Reading an antibody interface on a Helicobacter DUF493 protein

The surface in question runs from a helix, through a short loop, and onto a strand of a DUF493 domain-containing protein from Helicobacter. The binder is an antibody Fv with a heavy chain (HC) and a light chain (LC). Every structure and every effect on binding described here is a computational prediction, not a measurement.

Target sequence: MQTLEGKPQIDYPTQWEYRLIGSQREALLALIEEVIEHPSVIKDGQQSSGGKFVSVIVQTLVQDEAERDRIFMRFKQSSVVNLVL

Starting design: VH: QVQLQQSGSEMARPGASVKLPCKASGDTFTDYLIHWVKQRHGHGPEWIGNIDPKNGNTNYAEKFKNKVTLTVDRSSRTVYMHLSRLTSEDSAVYYCTRQEYFEFGTYWGQGTSLTVSS VL: DILMTQTPLSLPVSLGDQASISCRSSQNIVSRYYISSLEWYLQRPGQSPKLLIYKKSRRASGVPDRFSGSGSGTDFTLKISRVEAEDLGIYYCFQNNPVINTFGGGTKLEIK

Here is the predicted structure of the unmutated complex.
């Protein structure tokens, strides 16, 4: 149930998607394996027009909001990740 | 503590069908995948398939896709494994498990011993 | 399907020995499509399998530190640094991903 303050209510556990953008696909995959706590699906995203960046999408179960946010922060803080969405 | 309650033993004739229950305790029933495992006497375990109790989605090992159907009754917190066209090769112990995170078999039912004989 | 092959089929030991059990998957368990868990189970006679190791090298709760798992790609190893009587039984490796799961054929750890 959404509140009037615009914060959505999410029923956990739920599937969640992260898009990781970096320069080295194998480094992104290694980070994902290290960080993820549930069996997960990997998808390739688009490369940049110059081929400088690659995108990897991970779809994973998250048990609660704390796990969801912890995973995001671990991805965001990693030197192999230029951007996480 | 989570417990998975299974029937102790079942008897059936060749050609018949059987429906094996796995009843979960607790209020987190829909939070975790339930898996089924077959183990014939003197053999290793075989993964049959799983079901997500939240939405009823299933996955099956190829060898069981035409033998097994998994269903869920959320109100009774019970997953059912339906086995069809029984043969003597279906005689086995059938376990259900509850997966937590990467841990496939955190909790195991005690197993149901199915005997198929004429 | 992903096939899991264990060696040896039988491993005779004396108590106190180190034991090493190998598992090979037909496909890399860390693939371009899945992040998976490689697991090890012990089954004692008359019991359901008991989880020892998950995610290649993490010990499950209550599992002694004499058990260790390692490996990558398609090749994985379970080691027991000092075998105790309670460790006897059949060991299974197991591949766990979102779509398909597979047990290995087993390795029987038994007294010489």
């Amino acid at each position: 149930m959404q509140t009037l303050e615009g914060k959505p209510q999410i029923d956990y556990p739920t599937q969640w998607e992260y898009r990781l953008i970096g320069s080295q696909r194998e480094a992104l995959l290694a980070l994902i394996e290290e960080v993820i706590e549930h069996p997960s699906v990997i998808k390739d995203g688009q490369q940049s027009s110059g081929g400088k960046f690659v995108s990897v999408i991970v779809q994973t179960l998250v048990q609660d909001e704390a796990e969801r946010d912890r995973i995001f922060m671990r991805f965001k803080q990693s030197s192999v990740v230029n951007l996480v969405l | 503590q989570v417990q998975l309650q299974q029937s102790g033993s079942e008897m059936a004739r060749p050609g018949a069908s059987v429906k094996l229950p796995c009843k979960a305790s607790g209020d987190t029933f829909t939070d975790y995948l339930i898996h089924w495992v077959k183990q014939r006497h003197g053999h290793g375990p075989e993964w049959i398939g799983n079901i997500d109790p939240k939405n009823g989605n299933t996955n099956y090992a190829e060898k069981f896709k035409n033998k097994v159907t998994l269903t869920v009754d959320r109100s009774s917190r019970t997953v059912y494994m339906h086995l069809s066209r029984l043969t003597s090769e279906d005689s086995a112990v059938y376990y259900c498990t509850r997966q937590e995170y990467f841990e496939f078999g955190t909790y195991w039912g005690q197993g149901t011993s199915l005997t198929v004989s004429s | 399907d992903i096939l899991m092959t264990q060696t040896p089929l039988s491993l005779p030991v004396s108590l106190g020995d180190q034991a090493s059990i190998s598992c090979r998957s037909s496909q890399n368990i860390v693939s371009r499509y899945y992040i998976s868990s490689l697991e090890w189970y012990l089954q004692r006679p008359g019991q359901s399998p008991k989880l020892l190791i998950y995610k290649k090298s993490r010990r499950a709760s209550g599992v002694p530190d004499r058990f260790s798992g390692s490996g990558s790609g398609t090749d994985f190893t379970l080691k027991i640094s000092r075998v105790e009587a309670e460790d006897l039984g059949i060991y299974y490796c197991f591949q766990n991903n979102p779509v398909i799961n597979t047990f290995g054929g087993g390795t029987k750890l038994e007294i010489k």

Numbering runs sequentially along each chain. Binder residues are marked HC or LC, and unmarked ones belong to the target. Each design is made from, and compared with, the best design so far.

What happens with proline in place of HC Tyr32 and lysine in place of LC Arg58? The starting design has no reliable pose, so neither original residue has a known partner. The predicted effect is about neutral. The pose remains uncertain, and neither mutation is kept.

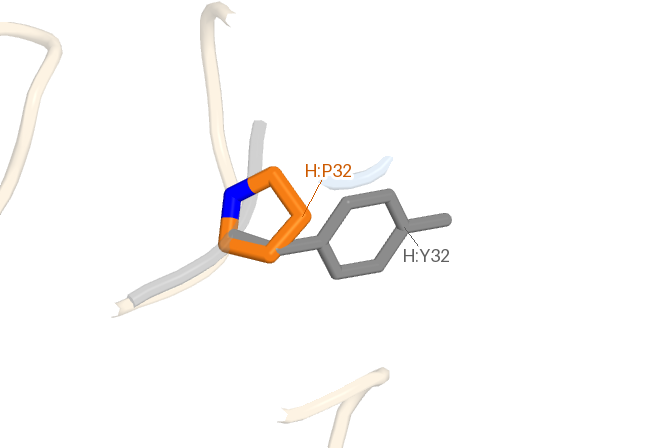
Proline in place of HC Tyr32, overlaid on the new pose with no target residue in range; close-ups show old side chains gray, new ones orange and target residues blue. These views use one predicted model apiece and draw its polar contacts as dashes; the discussion ignores those that don't recur across predictions.

How does leucine in place of LC Ile35 fare? This CDR-L1 isoleucine likewise has no defined contacts. The mutation is predicted to stabilize the complex and is carried forward. A credible pose emerges, with LC Leu35 resting against Glu33 and Ile36 and forming a backbone-to-backbone hydrogen bond with Ser40. Leucine branches one carbon farther from the backbone than isoleucine, which may fit this spot better.

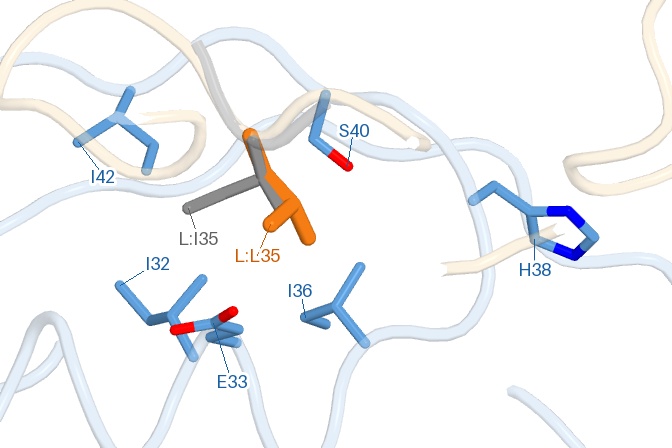
Leucine in place of LC Ile35, with Glu33, Ile36 and Ser40.

What follows from methionine in place of HC Asp31 and valine in place of LC Pro98? The aspartate lies against Pro13, and the CDR-L3 proline against Pro39, Ser40 and Val41. The predicted effect is strongly negative. No dependable pose remains. Losing the rigid proline could loosen CDR-L3, but either mutation may be responsible.

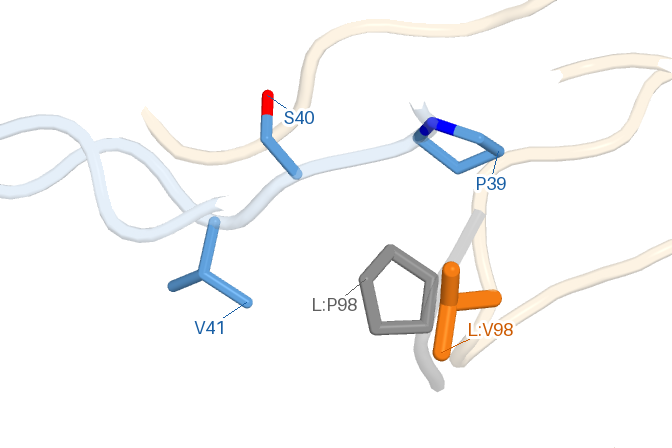
Valine in place of LC Pro98, with Pro39, Ser40 and Val41.

What about glutamate in place of HC Tyr101 and leucine in place of HC Phe102? In CDR-H3, the tyrosine touches His38 and Gln63, and the phenylalanine Glu37, His38 and Pro39. Predicted stability is essentially unchanged, and the pair is not adopted. HC Glu101 meets Gln63 and makes a backbone hydrogen bond to His38, while HC Leu102 still reaches Glu37 and His38. Neither aromatic ring seems essential here.

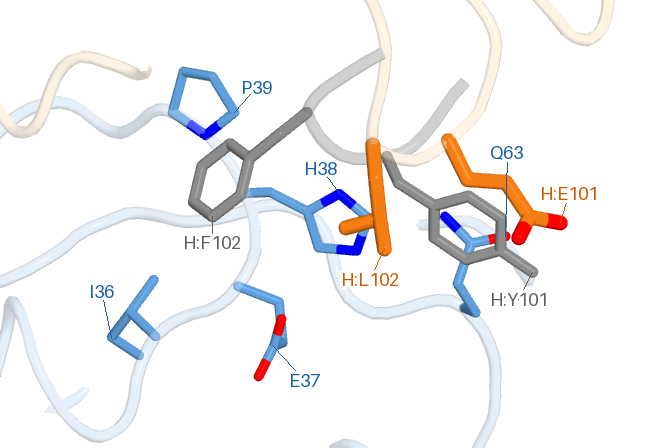
Glutamate in place of HC Tyr101 and leucine in place of HC Phe102, with Glu37, His38, Pro39 and Gln63.

What does threonine in place of LC Ser31 do? The serine only grazes Leu29 and Ile42. The mutation is predicted to destabilize the complex. Threonine grazes the same pair, but contacts shift elsewhere: the LC gains packing on Glu33, Glu37 and Pro39, while CDR-H3 loses packing on Glu37 and Gln63. This trade does not clearly explain the result.

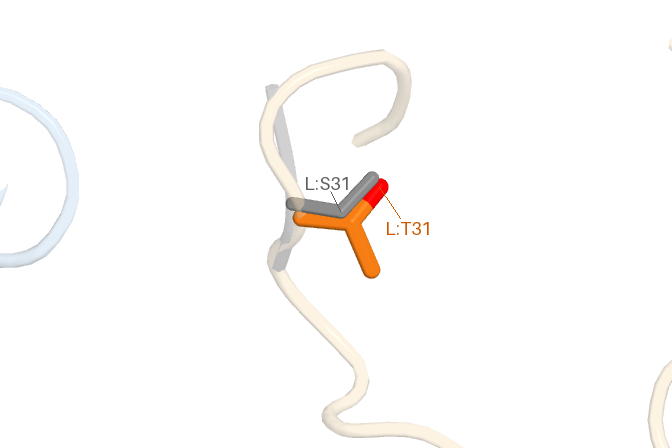
Threonine in place of LC Ser31, with no target residue close enough to draw.

How does the complex respond to glutamate in place of LC Ser37? This CDR-L1 serine brushes Pro39. The predicted effect is strongly negative, and the pose becomes unreliable. A carboxylate is probably a poor partner for the proline ring, and the target's Glu33 and Glu37 may repel it.

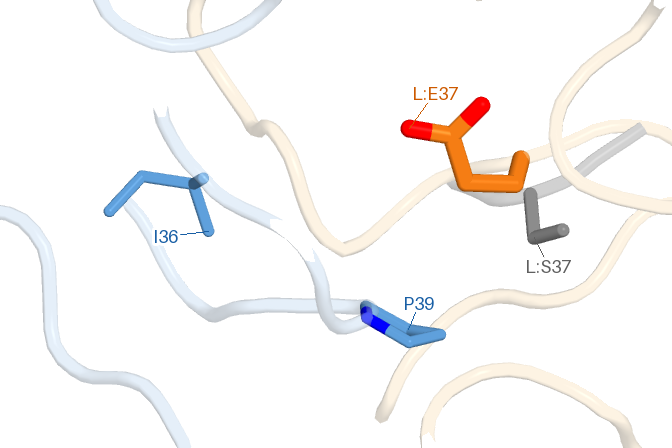
Glutamate in place of LC Ser37, overlaid on the earlier pose with Ile36 and Pro39.

What comes of threonine in place of LC Leu35? The leucine packs against Glu33 and Ile36 and bonds to the Ser40 backbone. Here the predicted effect is negative. Threonine keeps that bond, touches Ile36 and Ile42, and adds hydrogen bonds to the His38 and Ser40 backbones. However, it leaves Glu33, and the salt bridges from LC Lys55 to Glu37 and LC Lys56 to Glu33 disappear. The new hydrogen bonds apparently cannot replace leucine's nonpolar reach.

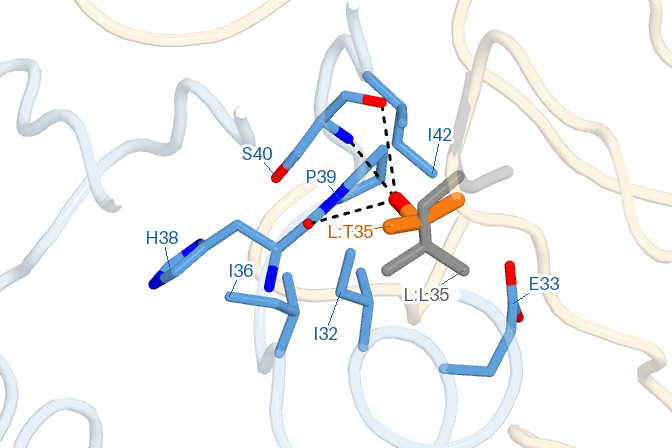
Threonine in place of LC Leu35, with Glu33, Ile36, His38, Ser40 and Ile42.

What is the effect of arginine in place of LC Asn96? This CDR-L3 asparagine makes slight contact with Pro39. The mutation is predicted to destabilize the complex severely. No trustworthy pose is left, perhaps because a long, charged side chain cannot be accommodated beside Pro39.

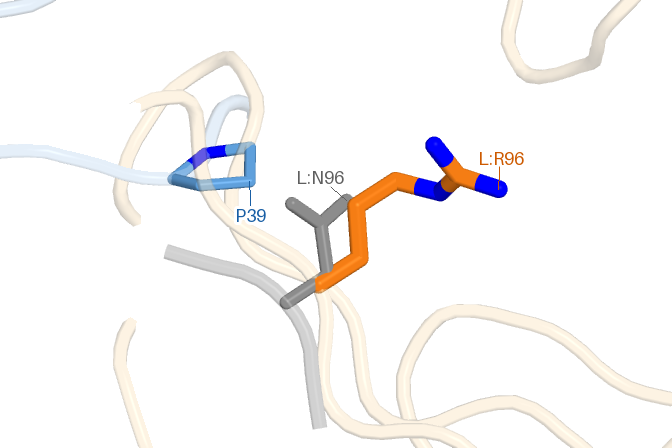
Arginine in place of LC Asn96, overlaid on the earlier pose with Pro39.

How do arginine in place of HC Phe102 and phenylalanine in place of LC Tyr33 fare together? HC Phe102 covers Glu37, His38 and Pro39, while LC Tyr33 pairs backbones with Ile42. The predicted effect is positive, and both are carried forward. HC Arg102 packs on Glu37 and His38 and forms a salt bridge with Glu37, and LC Phe33 preserves the backbone bond. Charge pairing is a plausible reason, though this comparison cannot separate the mutations.

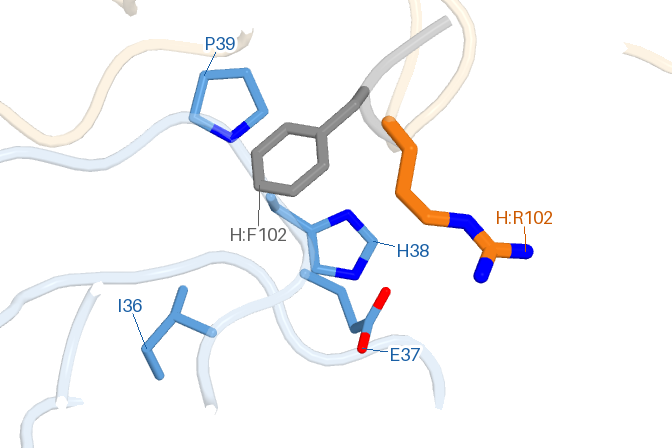
Arginine in place of HC Phe102, with Glu37, His38 and Pro39.

What happens with phenylalanine in place of HC Tyr101 and alanine in place of LC Ser31? The tyrosine now touches Pro13, His38, Leu61 and Gln63, with a backbone hydrogen bond to His38; the serine skims Leu29 and Ile42. The pair is predicted to destabilize the complex greatly, leaving the pose unresolved. Each mutation removes a hydroxyl, but the contacts do not reveal which loss matters.

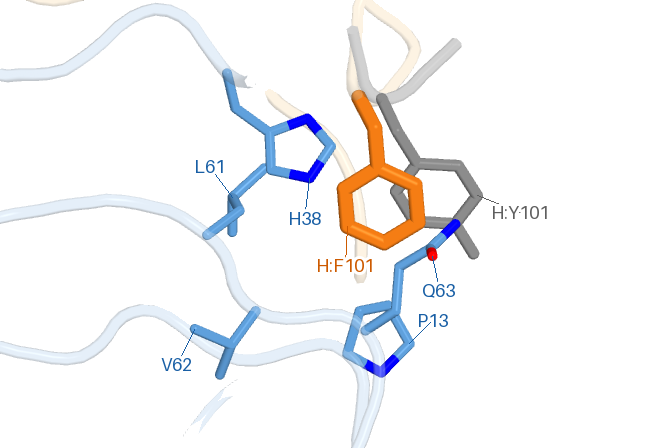
Phenylalanine in place of HC Tyr101, with Pro13, His38, Leu61 and Gln63.

What about isoleucine in place of LC Val30 and glutamine in place of LC Tyr34? The valine sits against Leu29 and Glu33, and the tyrosine lightly touches Ser40 and Ile42. The predicted effect is sharply negative. With no reliable pose, the cause is uncertain: isoleucine might crowd the helix, or the tyrosine might help shape CDR-L1.

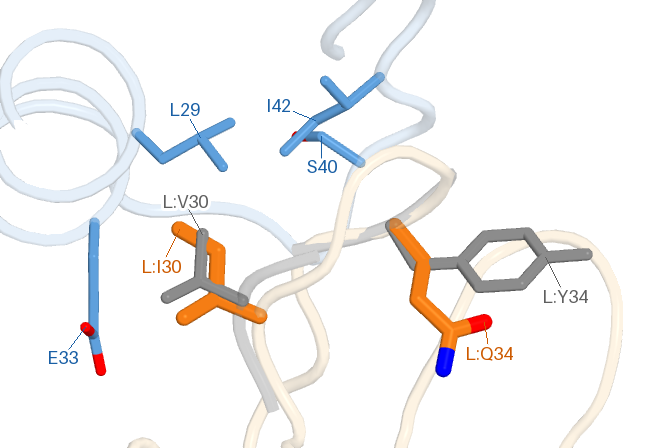
Isoleucine in place of LC Val30 and glutamine in place of LC Tyr34, with Leu29, Glu33, Ser40 and Ile42.

What results from phenylalanine in place of LC Leu35 and glutamine in place of LC Arg58? The leucine contacts Glu33, Ile36 and Ser40, and the CDR-L2 arginine forms a salt bridge with Glu37. Together they are predicted to destabilize the complex heavily. The binder no longer docks convincingly. The ring may be too bulky, the lost charge may matter, or both.

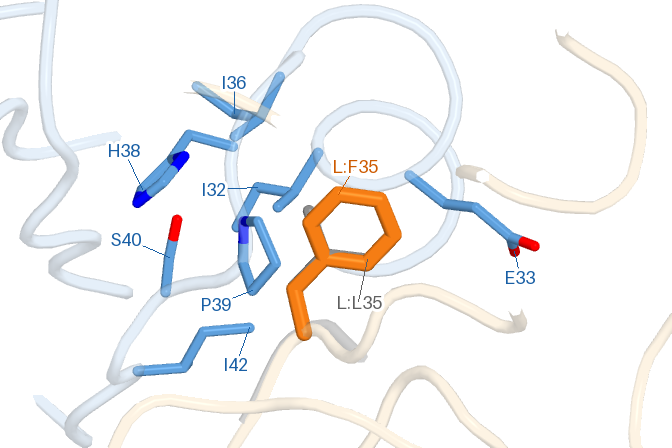
Phenylalanine in place of LC Leu35, with Glu33, Ile36 and Ser40.

What do threonine in place of LC Ser31 and tyrosine in place of LC Phe33 do together? The serine still grazes Leu29 and Ile42, and the phenylalanine bonds to Ile42 backbone to backbone. The pair is predicted to stabilize the complex and is kept. Those contacts persist and LC Ile29 gains packing on Glu33, but HC Arg102 loses its salt bridge, so the contacts explain little. This design differs from the earlier, unfavorable LC Thr31 design only by HC Arg102, which suggests that the arginine helps even without that bridge.

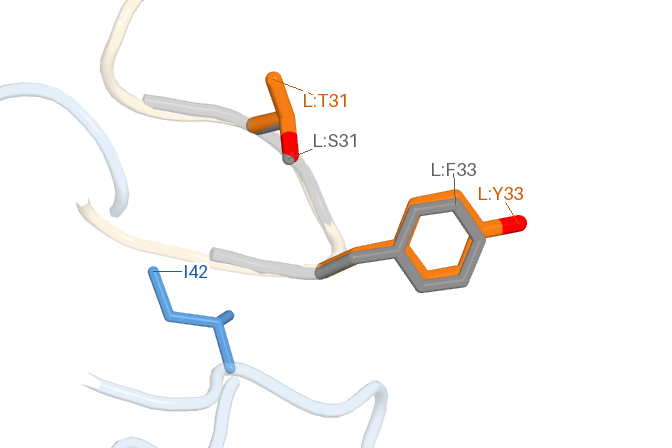
Tyrosine in place of LC Phe33 and threonine in place of LC Ser31, with Ile42.

How do asparagine in place of LC Arg58 and leucine in place of LC Val99 affect the interface? The arginine pairs with Glu37, and the valine just reaches Val41. The predicted effect is negative. Neither new residue holds a steady contact with the target. The missing salt bridge is the likelier cause, although it is not tested alone.

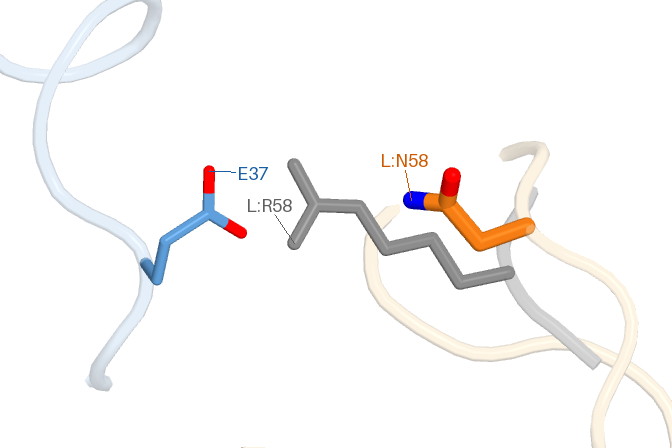
Asparagine in place of LC Arg58, with Glu37.

What follows from arginine in place of HC Tyr101 and leucine in place of LC Lys55? The tyrosine packs on His38, Leu61 and Gln63 and hydrogen-bonds to His38 and Glu67. The lysine lies against Glu37 and bonds to the Ile36 backbone. A large destabilization is predicted, with no dependable pose. Leucine cannot make lysine's side-chain hydrogen bond, and arginine may fit the tyrosine's site poorly; either could account for it.

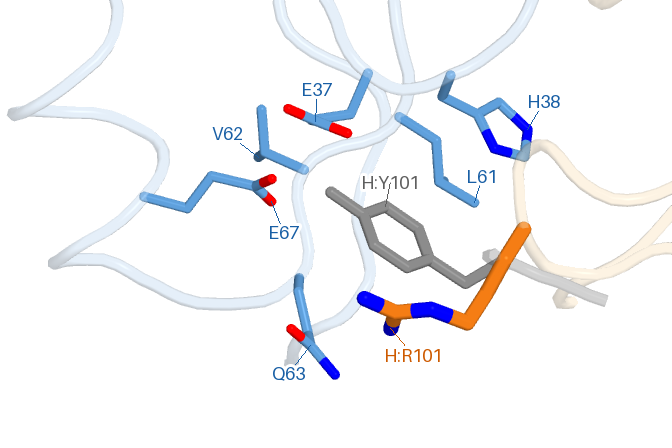
Arginine in place of HC Tyr101, overlaid on the earlier pose with His38, Leu61, Gln63 and Glu67.

What does phenylalanine in place of HC Asp31 bring? This CDR-H1 aspartate now makes only glancing contact with Pro13. The predicted effect is strongly negative. The ring does pack on Pro13, but LC Ile29 loses contact with Glu33 and LC Val30 with Leu29. Extra bulk at this edge may tip the binder away from the helix.

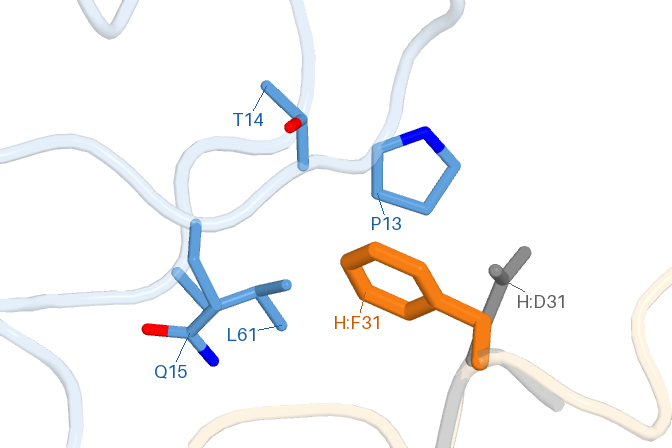
Phenylalanine in place of HC Asp31, with Pro13, Thr14, Gln15 and Leu61.

How does leucine in place of LC Ser37 fare? The serine now rests on Pro39. The mutation is predicted to stabilize the complex and is carried forward. Leucine covers both His38 and Pro39, HC Arg102 regains its salt bridge with Glu37, and LC Lys55 bonds to the Glu34 backbone. Taken with the glutamate result, this suggests a site with room for a larger side chain, provided it is nonpolar.

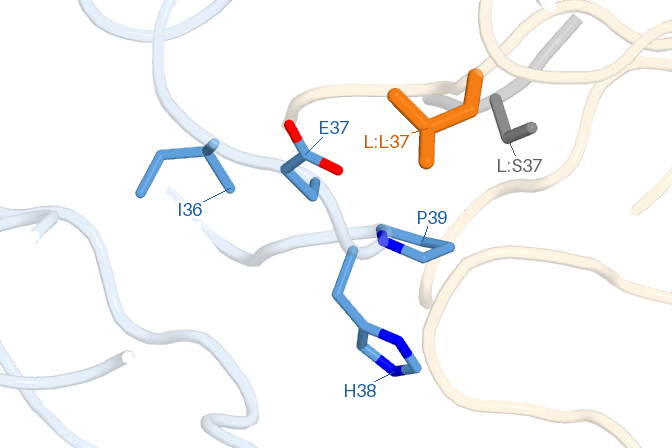
Leucine in place of LC Ser37, with His38 and Pro39.

What happens with arginine in place of HC Gln99? This CDR-H3 glutamine lightly touches His38 and Pro39. The predicted effect is negative. Arginine finds no steady partner, and HC Tyr101 loses packing on Glu37 and Val62 as well as its backbone bond to His38. The longer side chain probably disturbs the seating of CDR-H3.

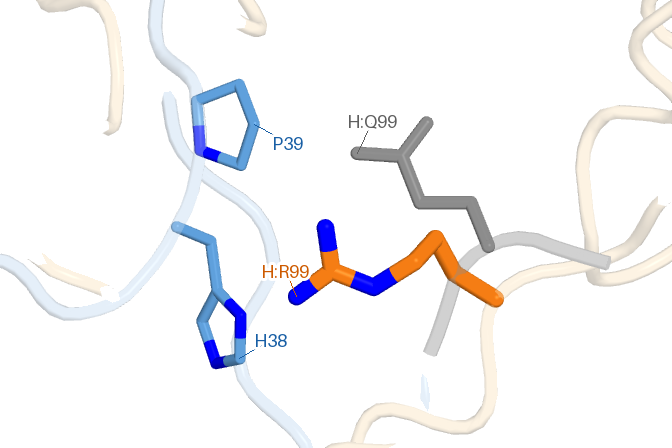
Arginine in place of HC Gln99, with His38 and Pro39.

The best design overall carries HC Arg102, LC Thr31, LC Leu35 and LC Leu37, with LC Tyr33 restored. Its modelled interface is confident, and it is predicted to form a far more stable complex than the starting design.

Final design: VH: QVQLQQSGSEMARPGASVKLPCKASGDTFTDYLIHWVKQRHGHGPEWIGNIDPKNGNTNYAEKFKNKVTLTVDRSSRTVYMHLSRLTSEDSAVYYCTRQEYREFGTYWGQGTSLTVSS VL: DILMTQTPLSLPVSLGDQASISCRSSQNIVTRYYLSLLEWYLQRPGQSPKLLIYKKSRRASGVPDRFSGSGSGTDFTLKISRVEAEDLGIYYCFQNNPVINTFGGGTKLEIK

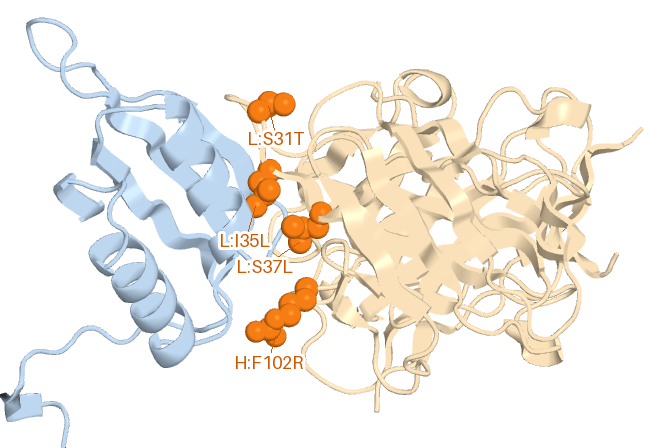
The whole final complex, with the target pale blue, the binder pale orange and side chains that differ from the start as orange spheres.

The predictions favor a binder that combines nonpolar packing with well-placed positive charge. Leucine suits LC position 35, against Glu33 and Ile36, and LC position 37, over His38 and Pro39. LC Val30 covers the helix at Leu29, LC Pro98 covers Pro39 to Val41, and the backbones of LC Tyr33 and LC Leu35 bond to the target's strand. Glu37 takes salt bridges from LC Lys55, LC Arg58 and HC Arg102, and Glu33 takes one from LC Lys56. HC Tyr101 spreads from Glu37 and His38 to Leu61, Gln63 and Glu67, although an earlier design tolerates glutamate there.

The predictions disfavor a negative charge at LC position 37, isoleucine or threonine at LC position 35, and a bulky ring at HC position 31. They also disfavor arginine at LC position 96 and HC position 99, beside Pro39. Positive charge appears useful where it can reach the target's glutamates, and the His38–Pro39 stretch is better met with nonpolar packing.